# Minibinder variants against a Lysobacter DUF4440 protein

The target was a DUF4440 domain-containing protein from Lysobacter, possibly represented here by a single domain.

Target sequence: MAALGMTLALSGLTPLAAAAQDPMAAQHRHCEREFERTSEALGDAFARRDLNRFMAGFAEDAVQVNSLGQVLNGKPAITAFYRAVMANEYVFKRTLLAQTISQCSSAVVVDRIEFTIPSAGITLHAIDVANWARVRGQWRLSADTTTPIANP

Starting 65-residue binder: MTEISEAAKKAMDAIRDAEDEGERYVLLYFLVSYLIQQGVDVPKPMLTIEEAEEVVDKLIEEEES

The predicted pose of the binder on its target:
């Protein structure tokens, strides 16, 4: 593992000049990094079966359509569903297919999902679309749909 | 026994063995989702445990005939 020391590599005026030429670029990079951290934290919470941290990423009025077409309306209904999901041991894998972050205010993430419950010997495959909104400086998942697909 | 019927039977065993109602509900949800994805004829999106057992039994019988 390489540890890169950054303290002595910072020289010259190029970073300051770049910021002066495009003052909005720093704000966009910040909100994009914030989104990426938030999106990763949500996935990590799900992988660790950490219900509280997982649900903290959801808007209070979030809506989810699950793979059987049931509409879960609001954070309490979604919480009840994922409490039941997280009662099981599972292996979760996702592959990013597409991501769009718009105007530091909304984002869409499309993942291919593999979800395995070893005790039941079942693997489910789906495309997941998550819509995020930035509300009062916080990224919150506002809508999520899971579309089942055939095994690849 | 095919891979589909083997997984379905194993899932039914896990559902019957589950001690927690949340675990049982979600295992059933996953089994039904799996069967639909595999093209198995499922009469409705949410089944009771007994209905799911009937679907799985029929799948196994059709394979063995």

The site spanned target helix residues F81, A84 and V85, strand residues including F115, I117, I122 and L124, the S67–L68 loop, and a helical segment at S119–A120. The binder met it mainly with helix 2, flanked by helix 1 and a loop.

Nothing was made or assayed, so all structures and binding outcomes are computed. Each variant was built on the reference, the best design up to that point. Substitutions always refer to the binder.

## A14M

Binder A14, in helix 1, only grazed target S119 and A120. Relative to the starting design, predicted binding improved greatly. Methionine packed against both residues, its long, flexible side chain probably bridging a gap that alanine left open. A14M was carried forward.

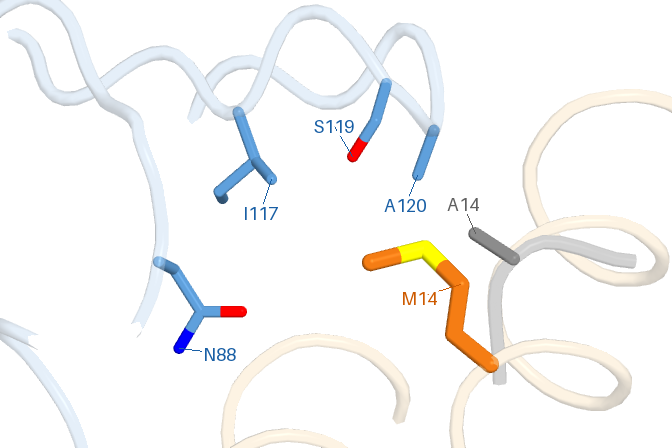
A14M near target S119 and A120, with the old side chain gray, the new one orange and target residues blue. These views use one predicted model apiece and draw its polar contacts as dashes; a bond that most other predictions lack is treated as absent in the text.

## A7N/Q37T/V55E

Binder A7, in helix 1, brushed target A120–I122, while Q37, in helix 2, hydrogen-bonded to the target backbone at T123 and H125. V55, in helix 3, made no lasting contact. Predicted affinity went down.

N7 bonded to the target's G121 backbone, T37 bonded to target H125, I149 and N151, and E55 stayed clear. However, binder Y29 lost its hydrogen bonds to target S67, and M14 left target S119. These losses may have outweighed the gains, though no single substitution could be blamed.

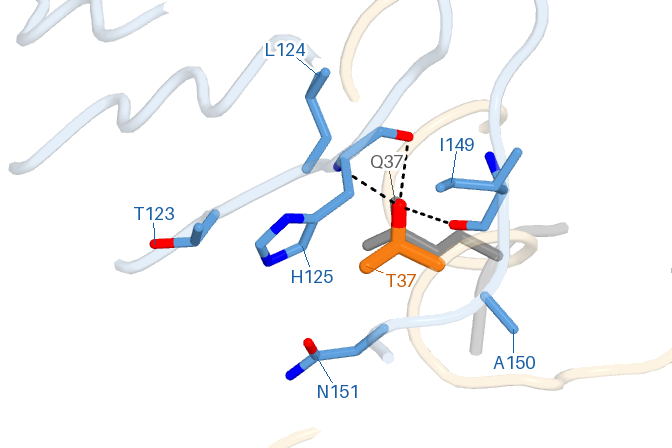
Q37T with target T123–H125 and I149–N151.

## K10R

Binder K10, in helix 1, rested against target A120. The variant behaved in the model much like the reference. Arginine kept that contact and added a hydrogen bond to the A120 backbone, which perhaps gained little over bonding to water. It was not adopted.

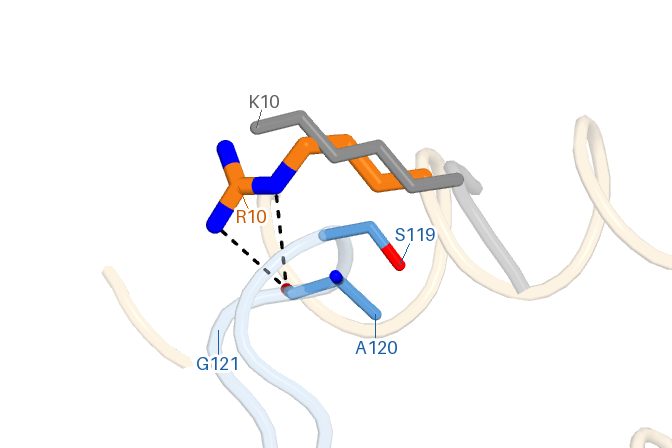
K10R beside target S119, A120 and G121.

## V26Q/F30M/P45D

In binder helix 2, V26 contacted target F81, A84 and V85, and F30 contacted target V85, N88, F115 and I117. The binder's loop residue P45 lay against target L68. With these substitutions in place, the target was predicted to be engaged less well.

Q26 bonded to the target backbone at V85 and N88 but left F81. M30 exchanged target V85 and N88 for L124, and D45 scarcely reached the target. Weaker nonpolar packing was a plausible shared cost.

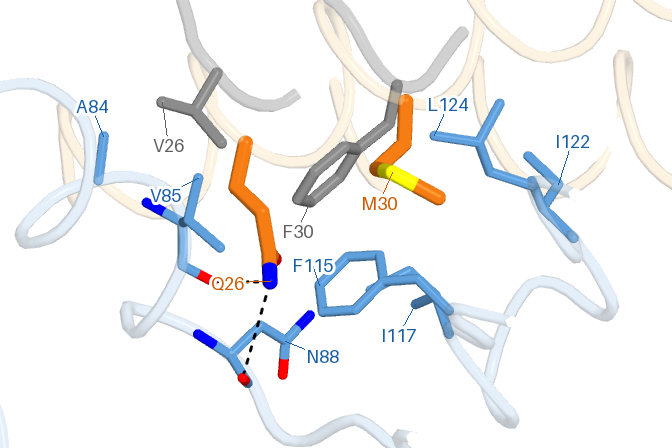
V26Q and F30M among target A84, V85, N88, F115, I117 and L124.

## F30L

Binder F30 stretched from target V85 and N88 to F115 and I117. Leucine was predicted to strongly disfavor complex formation. It retained only F115 and I117, suggesting that this short, branched side chain could not span the hollow between the target's helix and strands.

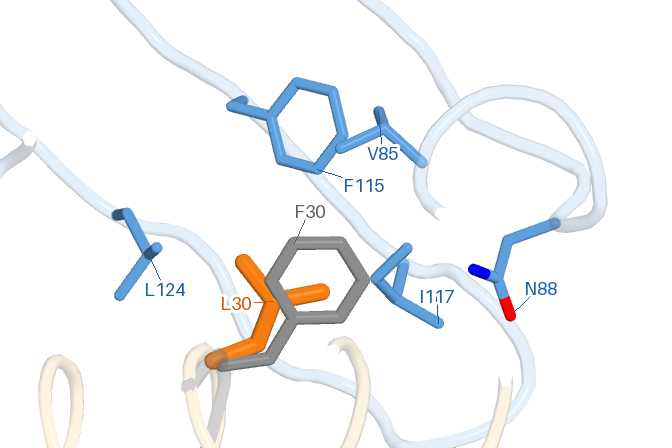
F30L with target V85, N88, F115 and I117.

## M14S/Y29T/P45D

Binder M14 contacted target S119 and A120, and P45 contacted target L68. Y29, in helix 2, packed against target N66, L68 and F81 and hydrogen-bonded to S67. Relative to the reference, predicted binding deteriorated sharply. No reliable pose emerged. Removing nonpolar surface at three places probably left too little to hold the binder, but the individual costs were unresolved.

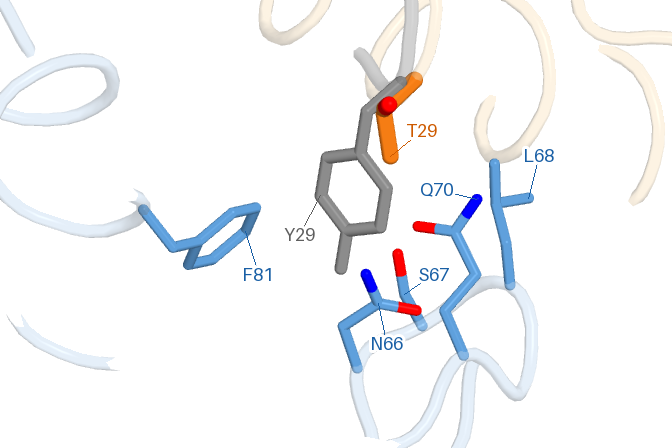
Y29T near target N66, S67, L68 and F81.

## K10R/Y34F/Q37L

Binder K10 touched target A120, Y34 in helix 2 covered target I122 and L124, and Q37 bonded to the target's T123 and H125 backbone. Predicted affinity fell steeply.

R10 again bonded to target A120, F34 kept only I122, and L37 traded its hydrogen bonds for packing on target L124, P148 and I149. Since K10R alone had been neutral, the other substitutions were the likelier causes.

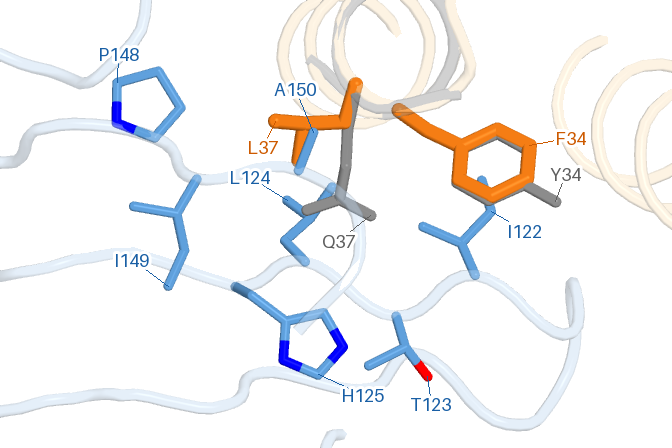
Q37L and Y34F with target I122–H125, P148 and I149.

## V26Q

Binder V26 sat against target F81, A84 and V85. The variant behaved as a weaker binder in the model. Glutamine kept A84 and V85 but lost F81, and binder Y25 lost a hydrogen bond to target Q70. A longer, polar side chain apparently fitted poorly against this mostly nonpolar helix face.

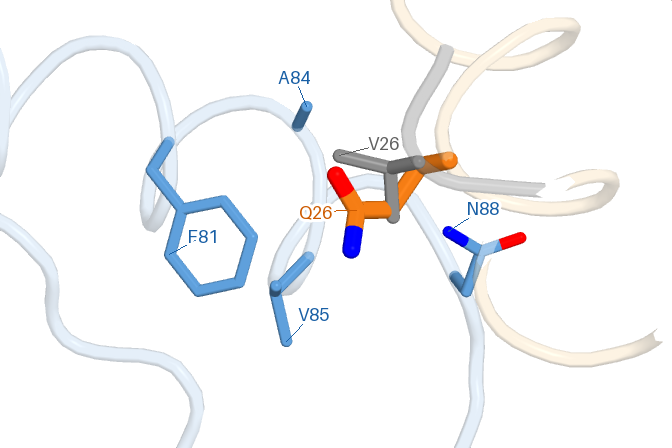
V26Q facing target F81, A84, V85 and N88.

## V32Y

Binder V32, in helix 2, touched target L68. With tyrosine in place, predicted engagement was worse than for the reference. The ring reached no new partner, and binder M46 lost contact with target Q70. The extra bulk may have disturbed the neighboring binder loop.

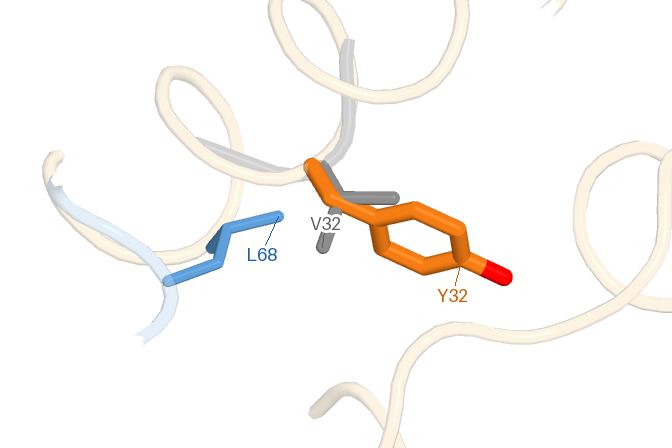
V32Y beside target L68.

## V26Y

This substitution put an aromatic ring where binder V26 met target F81, A84 and V85. It was predicted to disfavor complex formation severely. The binder could not be placed with confidence, most likely because the ring had no room between the two helices.

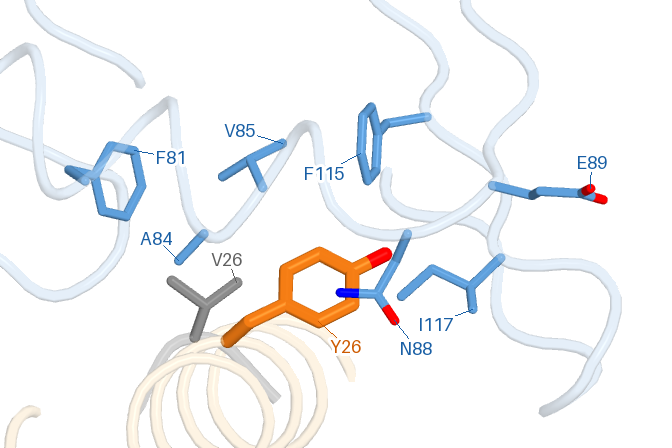
V26Y with target F81, A84, V85 and N88.

## V26G

Here the side chain with which binder V26 touched target F81, A84 and V85 was removed entirely. Relative to the reference, predicted binding improved greatly.

G26 only skimmed target A84 and N88, but binder E23 gained a backbone hydrogen bond to N88, L27 packed against N88, and M46 reached target L68. Binder S33 lost its bond to target S67. Glycine usually costs helix stability, yet here it probably let the helices settle closer together, consistent with the poorer results for glutamine and tyrosine. V26G joined A14M in the reference.

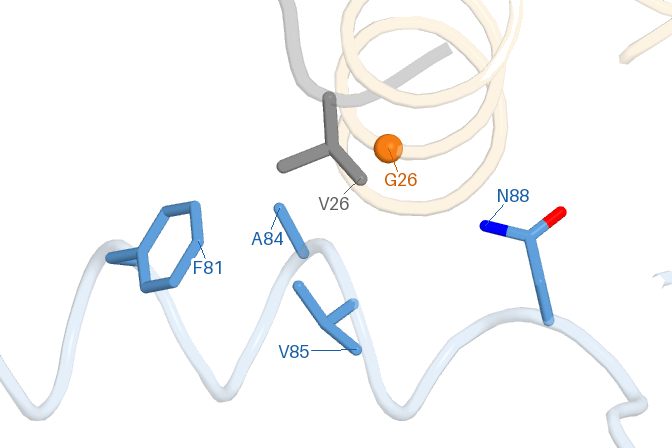
V26G opposite target F81, A84, V85 and N88.

## Q37F/P45L/M46A

Binder Q37 touched target L124 and bonded to the H125 backbone. In the binder's loop, P45 and M46 both contacted target L68, and M46 also reached Q70. Predicted affinity dropped a long way.

F37 touched only target P148, L45 stayed on L68, and A46 made no persistent contact. The lost hydrogen bond, the lost methionine packing and a loop loosened by removing proline could each have contributed.

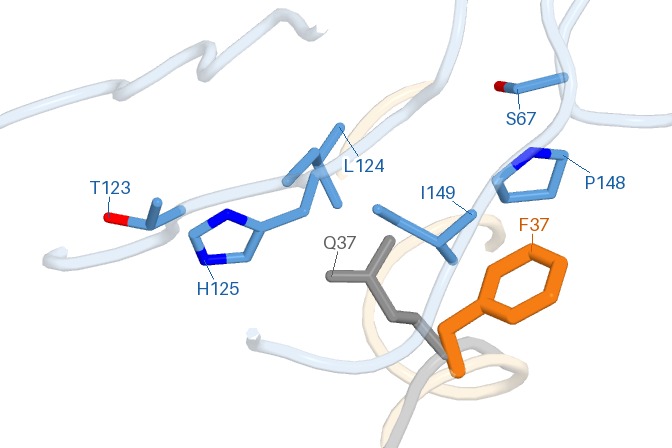
Q37F near target L124, H125 and P148.

## G26E/F30G/Y34F

Binder G26 lay close to target A84 and N88, F30 filled the hollow by target V85, F115 and I117, and Y34 covered target I122 and L124. The variant behaved as a severely compromised binder in the model. Its pose was uncertain. Crowding position 26 while emptying position 30 was a plausible explanation, though neither effect was isolated.

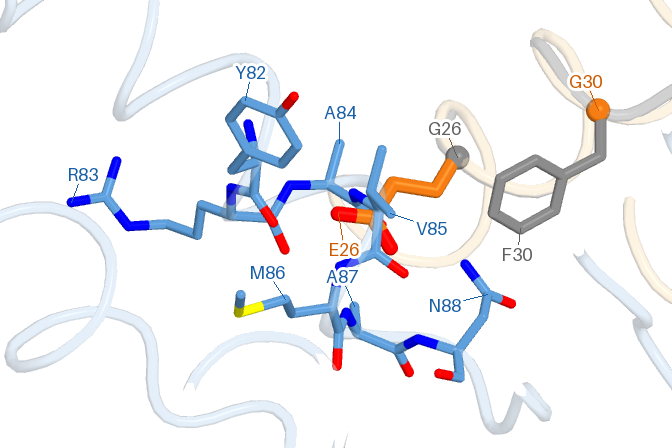
F30G and G26E, overlaid on the reference pose, beside target Y82–N88.

## K10R/S33V/Q37T

Binder K10 contacted target A120. S33, in helix 2, and Q37 both touched target L124, and Q37 also bonded to the H125 backbone. With these substitutions in place, the target was predicted to be engaged better.

R10 bonded to the target's A120 backbone, V33 packed against target S67, L68 and L124, and T37 moved onto target P148 and I149. Serine had already lost its hydrogen bond, so valine may have added nonpolar contact at little cost. The gain could only be assigned to the set, and all three were carried forward.

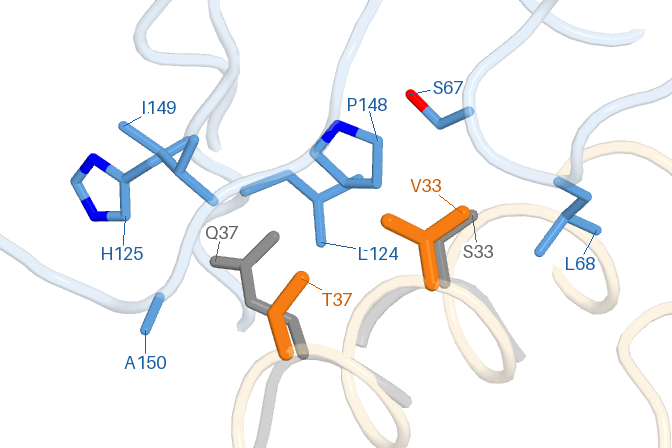
Q37T and S33V among target S67, L68, L124, P148 and I149.

## E23A/V32M/Y34I

Binder E23, in helix 2, bonded through its backbone to target N88. V32 touched target L68, and Y34 touched target I122 and L124. The combination was predicted to strongly disfavor complex formation.

All three replacements kept those contacts, but binder F30 lost target N88, T37 lost I149, and P45 lost L68. This suggested a subtle shift in fit, though the contacts did not explain the size of the decline.

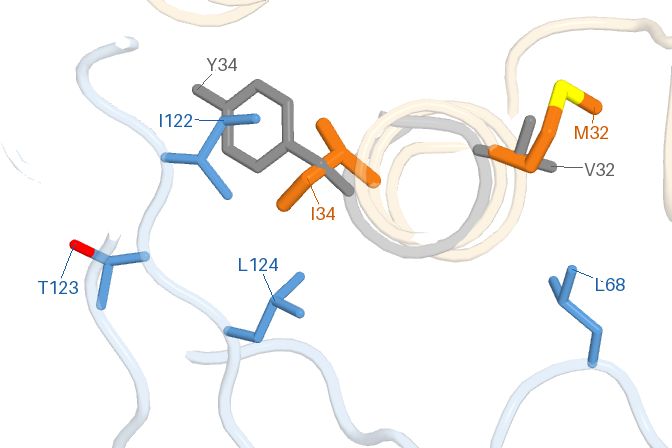
Y34I and V32M with target L68, I122 and L124.

## F30N

Binder F30 now contacted target V85, N88, F115, I117 and L124. Relative to the reference, predicted binding with asparagine deteriorated greatly. The binder adopted a different pose, with N30 touching target A84 and bonding to N88. A small amide was presumably a poor replacement for the ring in this hydrophobic hollow.

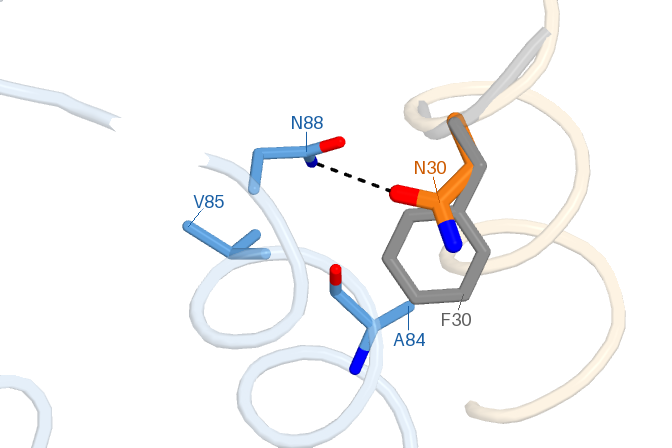
F30N with target A84, V85 and N88, the old binder overlaid on the new pose.

## A7N

Binder A7 made only glancing contact with target A120, G121 and I122. Predicted affinity stayed about the same. Asparagine packed against G121 and bonded to its backbone. As with K10R alone, an extra hydrogen bond at this edge seemed to add little, and A7N was not kept.

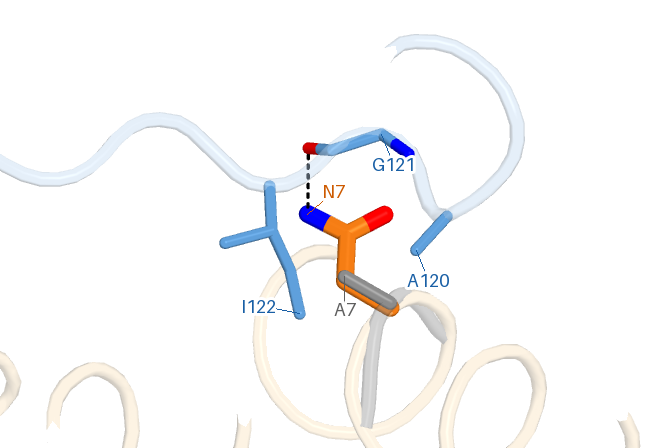
A7N beside target A120, G121 and I122.

## A11K

Binder A11, in helix 1, lightly touched target A120 and I122. The variant behaved as a far weaker binder in the model. No dependable pose was found. The light contact may have concealed a tight space, unable to take a long, charged side chain.

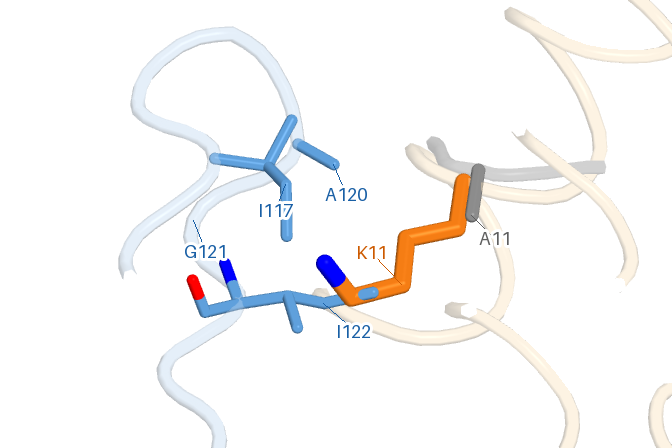
A11K, overlaid on the reference pose, near target I117, A120, G121 and I122.

## The final design and the target's preferences

The best design carried K10R/A14M/V26G/S33V/Q37T. It was predicted to bind far better than the starting design, with a confidently modelled interface.

Final sequence: MTEISEAAKRAMDMIRDAEDEGERYGLLYFLVVYLITQGVDVPKPMLTIEEAEEVVDKLIEEEES

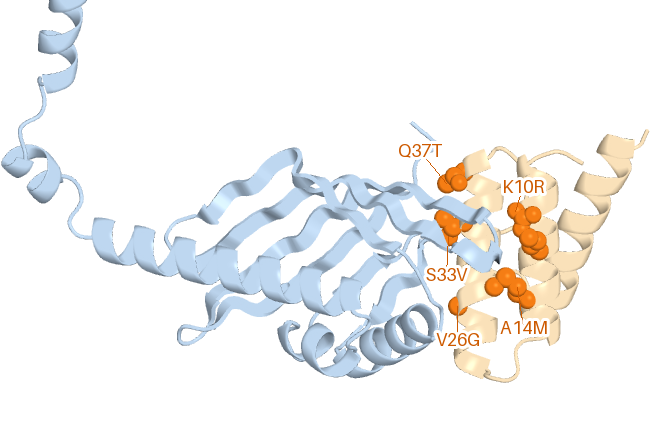
The final complex, with the target pale blue, the binder pale orange and side chains that differ from the start shown as orange spheres.

The predictions favored glycine at binder position 26, facing the target's helix, and phenylalanine at 30, spanning the hollow from target V85 to F115, I117 and L124. They also favored methionine at 14, against target S119 and A120. Valine at 33 and threonine at 37 were supported only as a set with R10.

Binder Y29, Y34, P45 and M46 covered the target surface around L68 and I122. They appeared worth retaining, although they were only ever replaced in combinations.

The models argued against larger side chains at 26, leucine or asparagine at 30, lysine at 11 and tyrosine at 32. Added hydrogen bonds from positions 7 and 10 did little alone. Overall, the predictions favored close nonpolar packing, with reach where there was a gap and minimal bulk where the backbones approached.